Client: How does a small helical protein cover a patch where aromatic and aliphatic side chains lie among charged groups and exposed backbone? That is the problem at this site on a Caudovirales tail fibre assembly protein from Enterobacterales.

The target sequence: MYQFSASTACFYPDELLPAYRDNNSLPADLIAVSDNVFHEFTGAPPEGKQRGAGADGSPSWVDVPPPTKAQLSKQAGAEKERRRTKAEDVIVPLARAVKYGMASQDEKTRLERWEKYSVLLSRVNPGDAPDIEWPVMPEATRSDDL

The starting minibinder: SIKEKAKKFLKKLKGKDYDEAKEMIEEFMEENGISFEEFKKLTIELIKSGELKNLPPEPASYAFQLYDDYKKQ

Predicted structure:
Amino acid sequence: MYQFSASTACFYPDELLPAYRDNNSLPADLIAVSDNVFHEFTGAPPEGKQRGAGADGSPSWVDVPPPTKAQLSKQAGAEKERRRTKAEDVIVPLARAVKYGMASQDEKTRLERWEKYSVLLSRVNPGDAPDIEWPVMPEATRSDDL
Amino acid sequence: SIKEKAKKFLKKLKGKDYDEAKEMIEEFMEENGISFEEFKKLTIELIKSGELKNLPPEPASYAFQLYDDYKKQ
Repeated sequence: MYQFSASTACFYPDELLPAYRDNNSLPADLIAVSDNVFHEFTGAPPEGKQRGAGADGSPSWVDVPPPTKAQLSKQAGAEKERRRTKAEDVIVPLARAVKYGMASQDEKTRLERWEKYSVLLSRVNPGDAPDIEWPVMPEATRSDDL
Repeated sequence: SIKEKAKKFLKKLKGKDYDEAKEMIEEFMEENGISFEEFKKLTIELIKSGELKNLPPEPASYAFQLYDDYKKQ
């Protein structure tokens, strides 16, 4: 048997209610729901939907909201790290080739492009998401760099 | 400790639906050799201690529902 809270959009098993109450974390808006309702709304959501509450306080499928600024900043941080790692993988061997006089002219030119990119990338602040102007990755001729 | 393992596991269930969680719960219990009764006791202890204060209730709800589903067989 379960309770549902419209304010949290969560199901609480009856066996845990005393523990949540003792910890002062039990919602005030609980309603009893059938096992069929629990099974329906704990299964895979319809496309573009997430669990929420209807006007009567019962479970309902609602639209997934747009990403928050915090979520966008986290996504931007992960993208910055992906780009940083790729740049490092290119730069390190090229820099060694130049250091030991083993680099072709093309390799020297490629190193300069990637090092300038790496500098610009280091200045990106993920906290500015979604308003980030990403530097153009060198040799980005495919959409997989987007 | 099994209590710390259970705490970390419950946090991994955040955002899963029941079908996803079912497989993860079964694997966790098998890997650690714990019963549903032991898992329920650990979950209650973690909630009472406040160690799960930022975790929604669904991870625990899925474990309790899985136990009930097994009892119906």

Consultant: It has to bury nonpolar surface without stranding polar groups. At the start, the binder's fourth helix lies across target Cys10 to Leu16 and Phe38 to Thr42. Its third helix meets target Glu15, Leu16, Ala19 and Tyr20, and a loop reaches target Gly43 and Ala44. All structures here are computed, and each edit's effect is judged from the predicted interface rather than measured.

Client: The first step is K40S+E58N+F64L. How does it fare?

Consultant: It underperforms the start in silico. Originally, binder Lys40 and Glu58 form salt bridges with target Glu15 and Arg51 respectively, while binder Phe64 rests against target Glu15 and Leu16. The edits remove both charges and the ring, but the variant cannot be placed reliably, so its contacts are unknown.

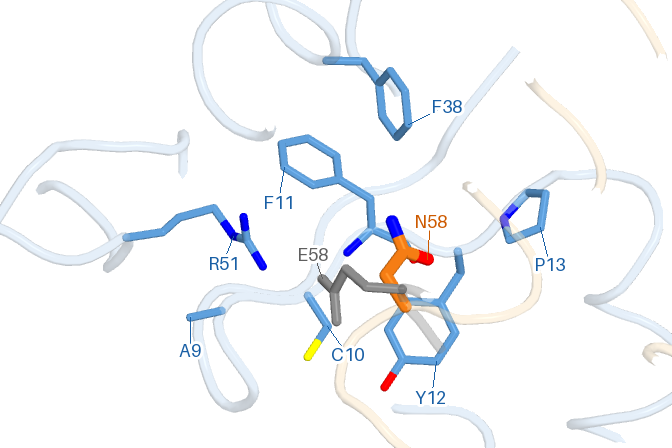
E58N laid onto the starting pose near target Cys10, Phe11 and Arg51, with the old side chain gray, the new one orange and target residues blue. Each close-up shows one of several predicted models, with close polar atoms joined by dashes; the text follows the consensus of the predictions, so the two can differ.

Client: What about I44V+E58R?

Consultant: This is also a poorer predicted binder than the start, with no dependable pose. Valine shortens binder Ile44, which leans on target Leu16. Arginine puts a positive charge where binder Glu58 pairs with target Arg51, so repulsion is a plausible contributor.

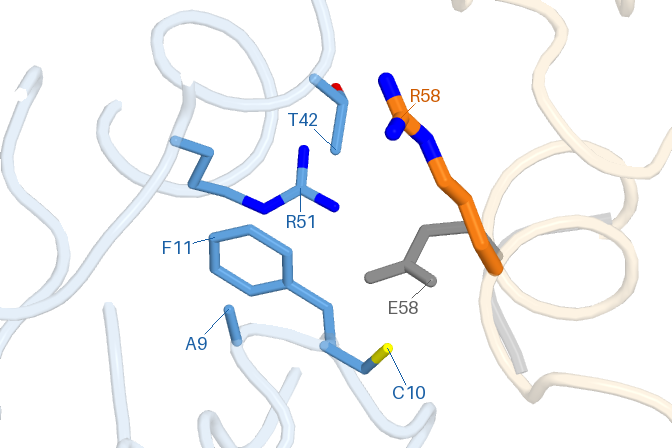
E58R beside target Cys10, Phe11 and Arg51.

Client: And Y62K+F64G, both in the fourth helix?

Consultant: The pair comes out behind, so the start stands. Binder Tyr62 normally covers target Phe38 and Thr42, and binder Phe64 covers target Leu16. No trustworthy pose emerges, but both rings are gone, and glycine may also loosen the helix.

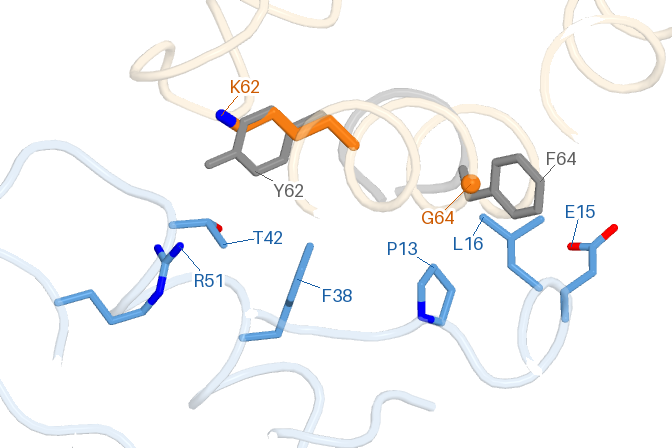
Y62K+F64G with target Glu15, Leu16, Phe38 and Thr42.

Client: What does D17Y+D68E do?

Consultant: It outperforms the start in silico and becomes the best design so far. In the binder's loop, Tyr17 keeps the aspartate's contacts with target Gly43 and Ala44 and adds Pro45. Aromatic rings often sit well against proline, which may explain the gain. Neither residue at binder position 68 has a steady partner here, though the edits are not tested separately.

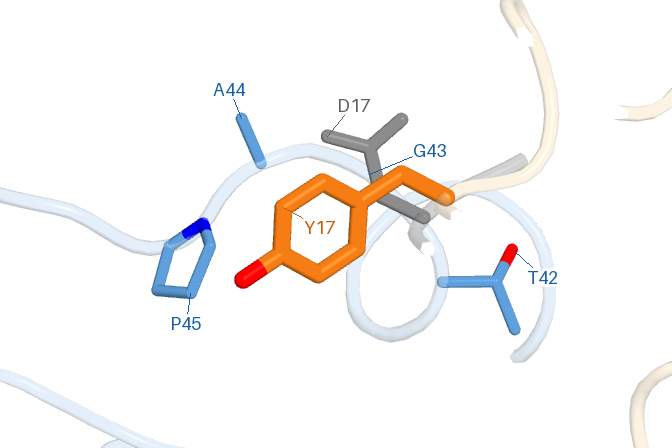
D17Y alongside target Gly43, Ala44 and Pro45.

Client: From that design, what happens with Y17Q+G50R+E58I?

Consultant: It falls far behind in the prediction and is dropped. The binder gives up the ring against target Pro45 and the charge facing target Arg51, while a loop glycine near target Asn23 becomes a bulky arginine. With the pose uncertain, the blame cannot be divided.

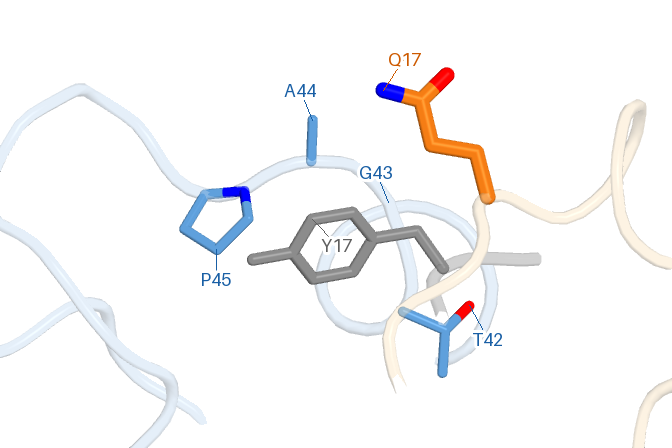
Y17Q near target Gly43, Ala44 and Pro45.

Client: How about K8E, in the first helix?

Consultant: It is predicted to be neutral and is not kept. Neither lysine nor glutamate engages the target steadily from there. The backbones of binder Ile47 and Lys48 gain hydrogen bonds to target Asn23, without evident benefit.

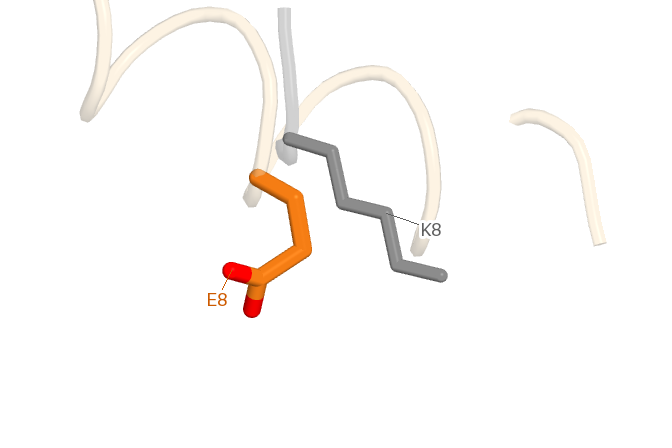
K8E, with no target residue close enough to draw.

Client: What comes of Y17P+Q65M?

Consultant: Expect a weaker binder than the best design so far. Binder Pro17 reaches only target Gly43. Binder Met65 still lies against target Phe38 and His39, but lacks the glutamine's hydrogen bonds to target Tyr2 and His39. Binder Ser61 also loses its bond to the backbone of target Phe11. Either edit could be costly.

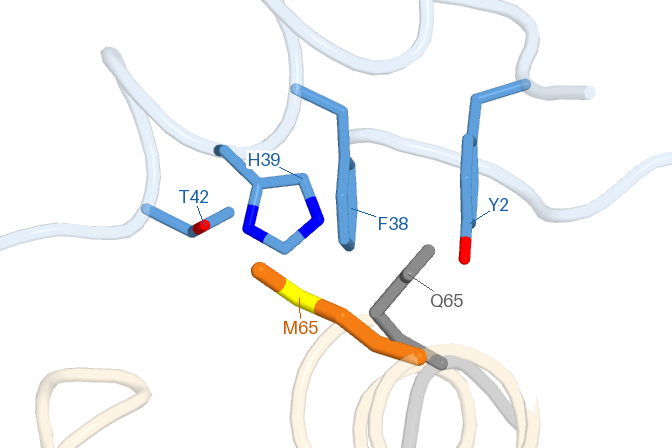
Q65M among target Tyr2, Phe38 and His39.

Client: And Y17T+A60F?

Consultant: That combination is predicted to be deleterious. Binder Ala60 only grazes target Leu16, whereas Phe60 presses against Leu16 and Tyr20, and new backbone hydrogen bonds reach target Tyr2. However, binder Thr17 lets go of target Ala44 and Pro45. The loop's loss may outweigh those gains, or phenylalanine may itself fit poorly.

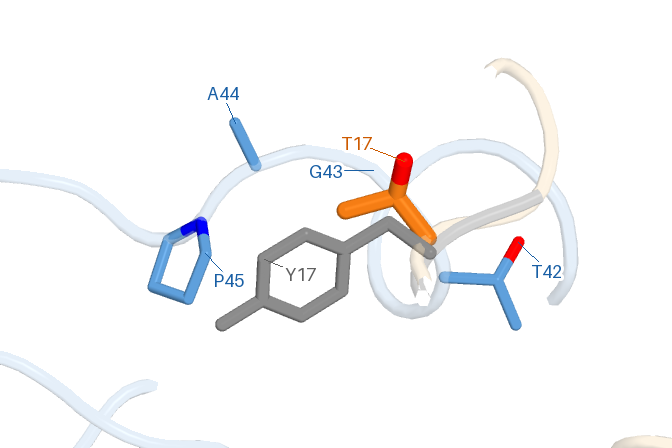
Y17T next to target Gly43, Ala44 and Pro45.

Client: What is the outcome for S61V+Q65R?

Consultant: It comes out ahead in the prediction, and both edits carry forward. Binder Val61 trades serine's hydrogen bond to the backbone of target Phe11 for nonpolar contact with that residue, keeping Pro13 and Phe38. Binder Arg65 leaves target Tyr2 but hydrogen-bonds to target Thr42 and the backbone of His39. Valine plausibly suits its greasy surroundings, and arginine has the reach for those oxygens, though neither earns separate credit. Meanwhile, binder Tyr17 exchanges target Ala44 for Arg51 and Trp61, and binder Lys40 loses its salt bridge.

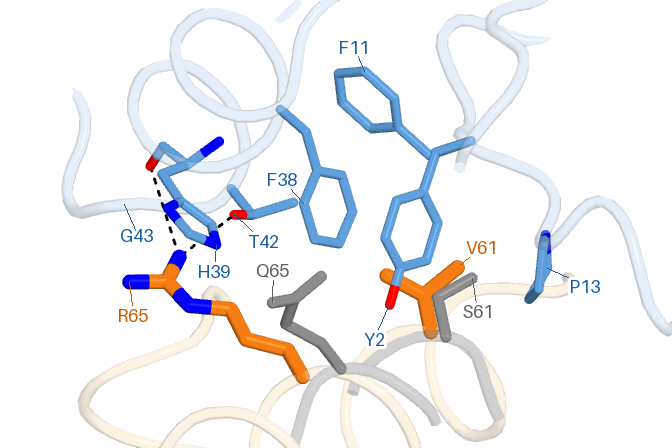
S61V+Q65R with target Phe11, Pro13, Phe38, His39 and Thr42.

Client: How does D19Y+F64W compare with that?

Consultant: It is a far poorer predicted binder. In the binder's second helix, Tyr19 settles against target Ala44, which the aspartate only brushes. Binder Trp64 keeps target Pro13, Glu15 and Leu16 and hydrogen-bonds to Glu15, but loses the phenylalanine's contact with target Tyr2. These contacts do not readily explain so large a drop.

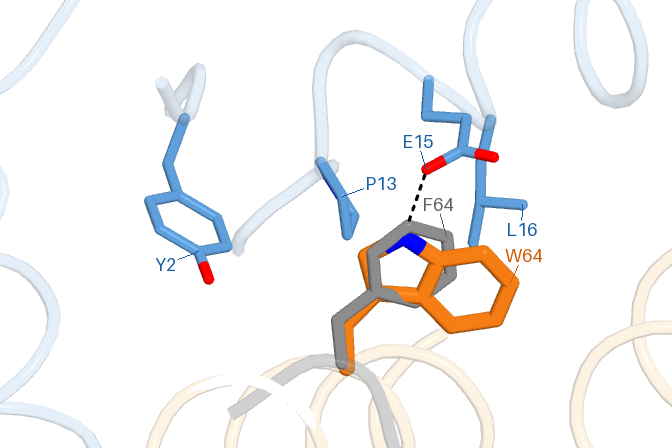
F64W amid target Tyr2, Pro13, Glu15 and Leu16.

Client: What about Y18T alone?

Consultant: It underperforms heavily in silico. In the second helix, binder Thr18 keeps the backbone-to-backbone hydrogen bond with target Thr42 and adds further bonds to it, but the tyrosine's packing disappears. Neighbouring binder Tyr17 also loses target Arg51. The inference is that the ring supports this edge of the interface in a way extra hydrogen bonds cannot replace.

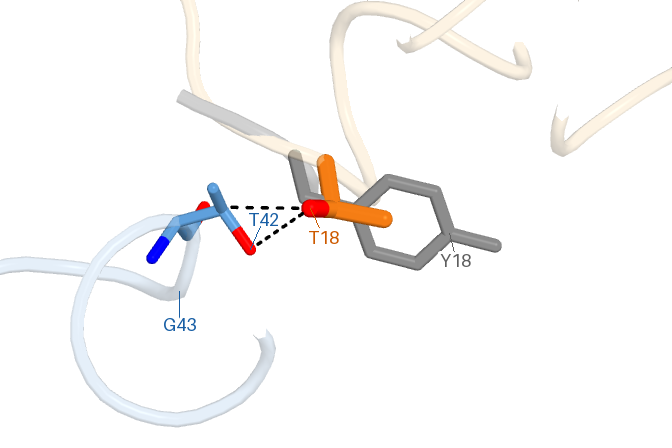
Y18T beside target Thr42 and Gly43.

Client: Where does I44F+E68K+K72R land?

Consultant: Behind the best design so far, in the prediction. By now binder Glu68 touches and hydrogen-bonds to target Tyr2. Lys68 pairs with target Glu15 instead, and binder Phe64 loses Tyr2 as well. Binder Phe44 meets target Leu16 as isoleucine does, while binder Arg72 loses a faint contact with target His39. Uncovering target Tyr2 may be the cost.

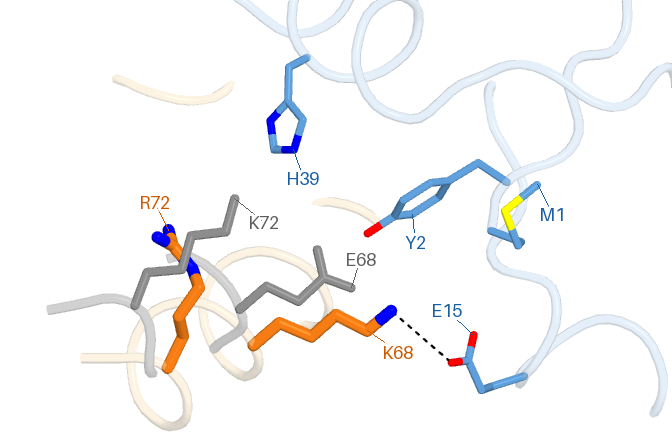
E68K+K72R near target Tyr2, Glu15 and His39.

Client: Does K8E behave differently on the present design?

Consultant: No, it comes out about level in the prediction and is again left aside. Binder position 8 still has no steady partner on the target, which probably explains why either charge is tolerated.

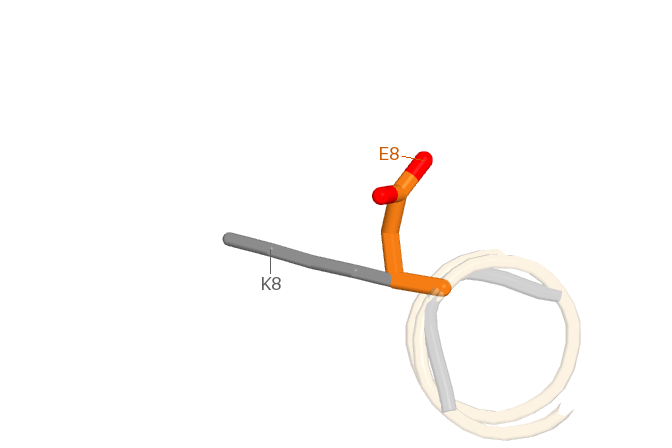
K8E, with no target residue within drawing range.

Client: What follows from P57F+E58L+E68K?

Consultant: The variant is expected to bind more weakly, and its pose shifts. Binder Pro57 nestles against target Cys10, Tyr12 and Tyr20, whereas Phe57 scarcely reaches Cys10. Binder Leu58 loses the salt bridge to target Arg51, and binder Lys68 loses target Tyr2. Any of these losses could contribute.

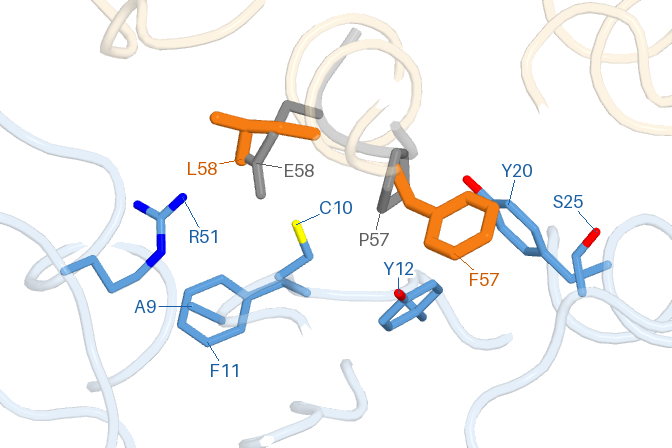
P57F+E58L with target Cys10, Tyr12, Tyr20 and Arg51.

Client: And A60H+V61S?

Consultant: This step is predicted to be strongly deleterious. Binder His60 contacts target Leu16 and hydrogen-bonds to Tyr20, both of which alanine only skims. Binder Ser61 regains the bond to target Phe11's backbone but loses valine's packing there, and binder Tyr17 leaves target Arg51 and Trp61. Polar groups must shed water to enter this nonpolar patch, and their new bonds may not repay that cost.

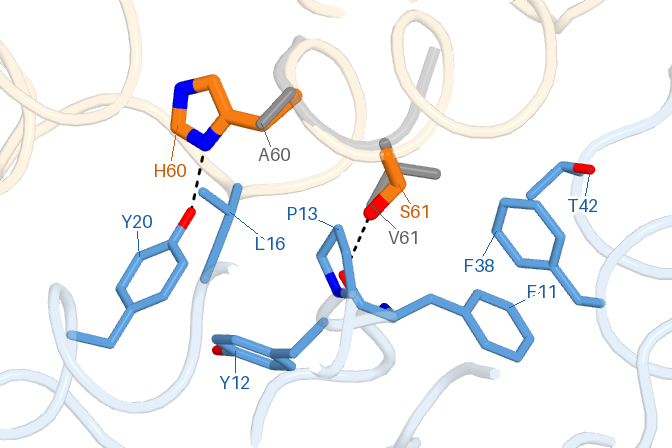
A60H+V61S among target Phe11, Pro13, Leu16, Tyr20 and Phe38.

Client: How does Y62L+F64Q do?

Consultant: It underperforms in silico. Binder Leu62 hardly reaches target Thr42, which the tyrosine covers. Binder Gln64 keeps target Tyr2 but abandons Pro13, Glu15 and Leu16. The salt bridge from binder Lys40 returns, apparently without making up for the surface the rings bury.

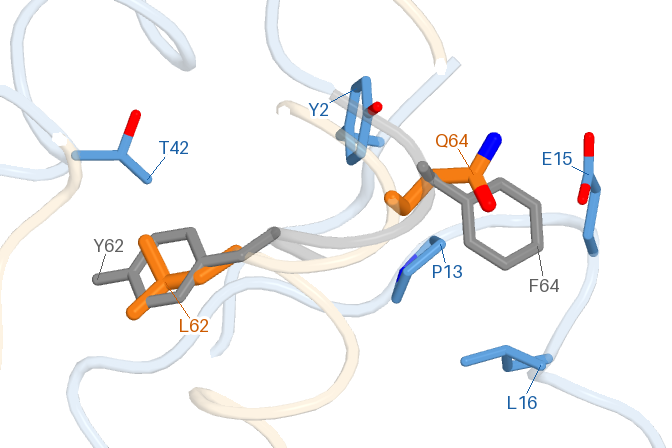
Y62L+F64Q near target Tyr2, Pro13, Leu16 and Thr42.

Client: What about I47V, in the third helix?

Consultant: It gives a better predicted binder and becomes the best design so far. Like isoleucine, binder Val47 lies against target Leu16 and Tyr20, with its backbone hydrogen-bonded to target Asn23. The unchanged contacts do not explain the gain, though the smaller side chain may fit more easily.

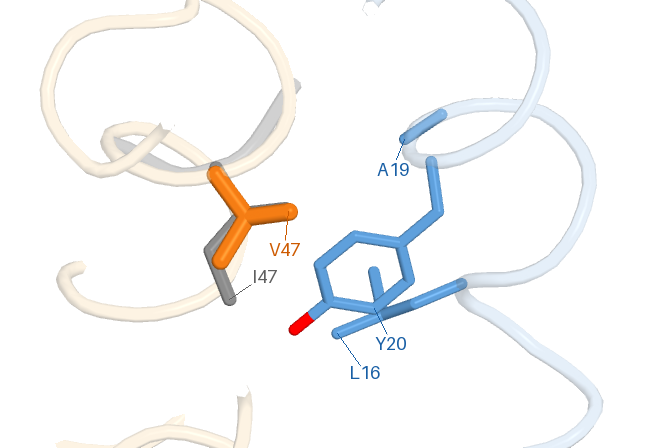
I47V beside target Leu16, Ala19 and Tyr20.

Client: And adding K8E+E20K+A60V?

Consultant: The set is predicted to be beneficial and is kept. Binder positions 8 and 20 have no steady target contact before or after. Binder Val60 lightly touches target Pro13 as well as Leu16 and Tyr20. Elsewhere, binder Val61 gains target Tyr2, binder Lys40 again pairs with target Glu15, and binder Tyr17 regains target Ala44 while losing Trp61 and its hydrogen bond to Arg51. Since K8E alone appears neutral, A60V or E20K is the likelier cause, but nothing separates them.

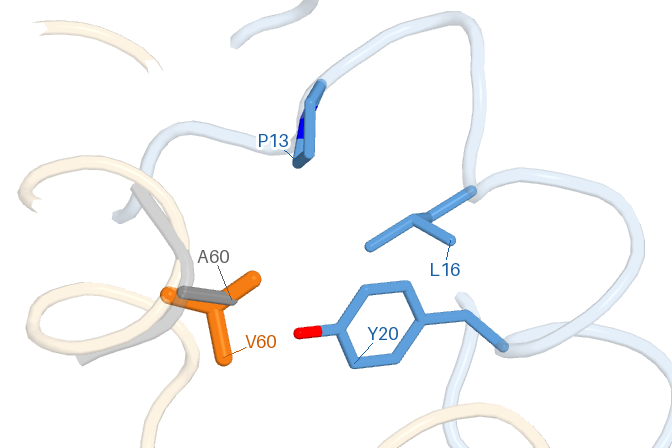
A60V near target Pro13, Leu16 and Tyr20.

Client: Which design is best overall?

Consultant: That one, which carries K8E+D17Y+E20K+I47V+A60V+S61V+Q65R+D68E and is expected to be a far stronger binder than the start.

Its sequence: SIKEKAKEFLKKLKGKYYDKAKEMIEEFMEENGISFEEFKKLTIELVKSGELKNLPPEPVVYAFRLYEDYKKQ

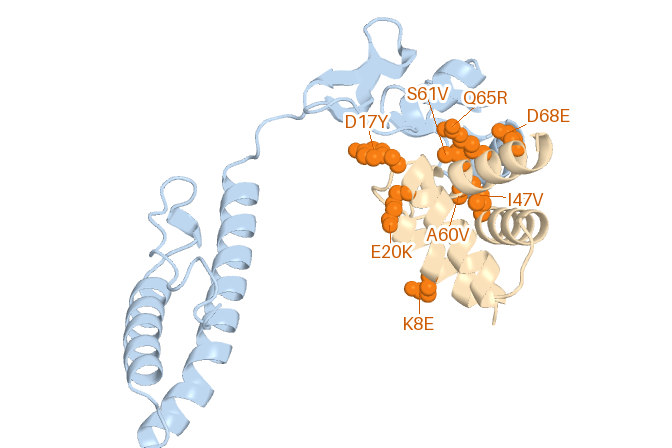
The whole final complex, with the target pale blue, the binder pale orange and side chains that differ from the start as orange spheres.

Client: So what does this target want from a binder?

Consultant: The predictions favor a centre of compact nonpolar side chains. Binder Ile44 and Val47 cover target Leu16, binder Pro57 meets target Cys10, Tyr12 and Tyr20, and binder Val61, with Val60 beside it, sits on target Phe11, Pro13 and Phe38. Aromatic rings surround them: binder Tyr17 along target Gly43 to Pro45, binder Tyr18 and Tyr62 by target Thr42, and binder Phe64 from target Tyr2 to Leu16. Long charged side chains serve the rim, where binder Lys40, Glu58 and Glu68 meet target Glu15, Arg51 and Tyr2 respectively, and binder Arg65 bonds to target His39 and Thr42.

The predictions disfavor variants that replace those rings, remove the negative charge at binder position 58, reverse it at 68, or make 60 and 61 polar together. Of the interface positions, only 18 and 47 are tested alone, so the other preferences are less certain. Avoid trading packing for extra hydrogen bonds on the assumption that more bonds must help.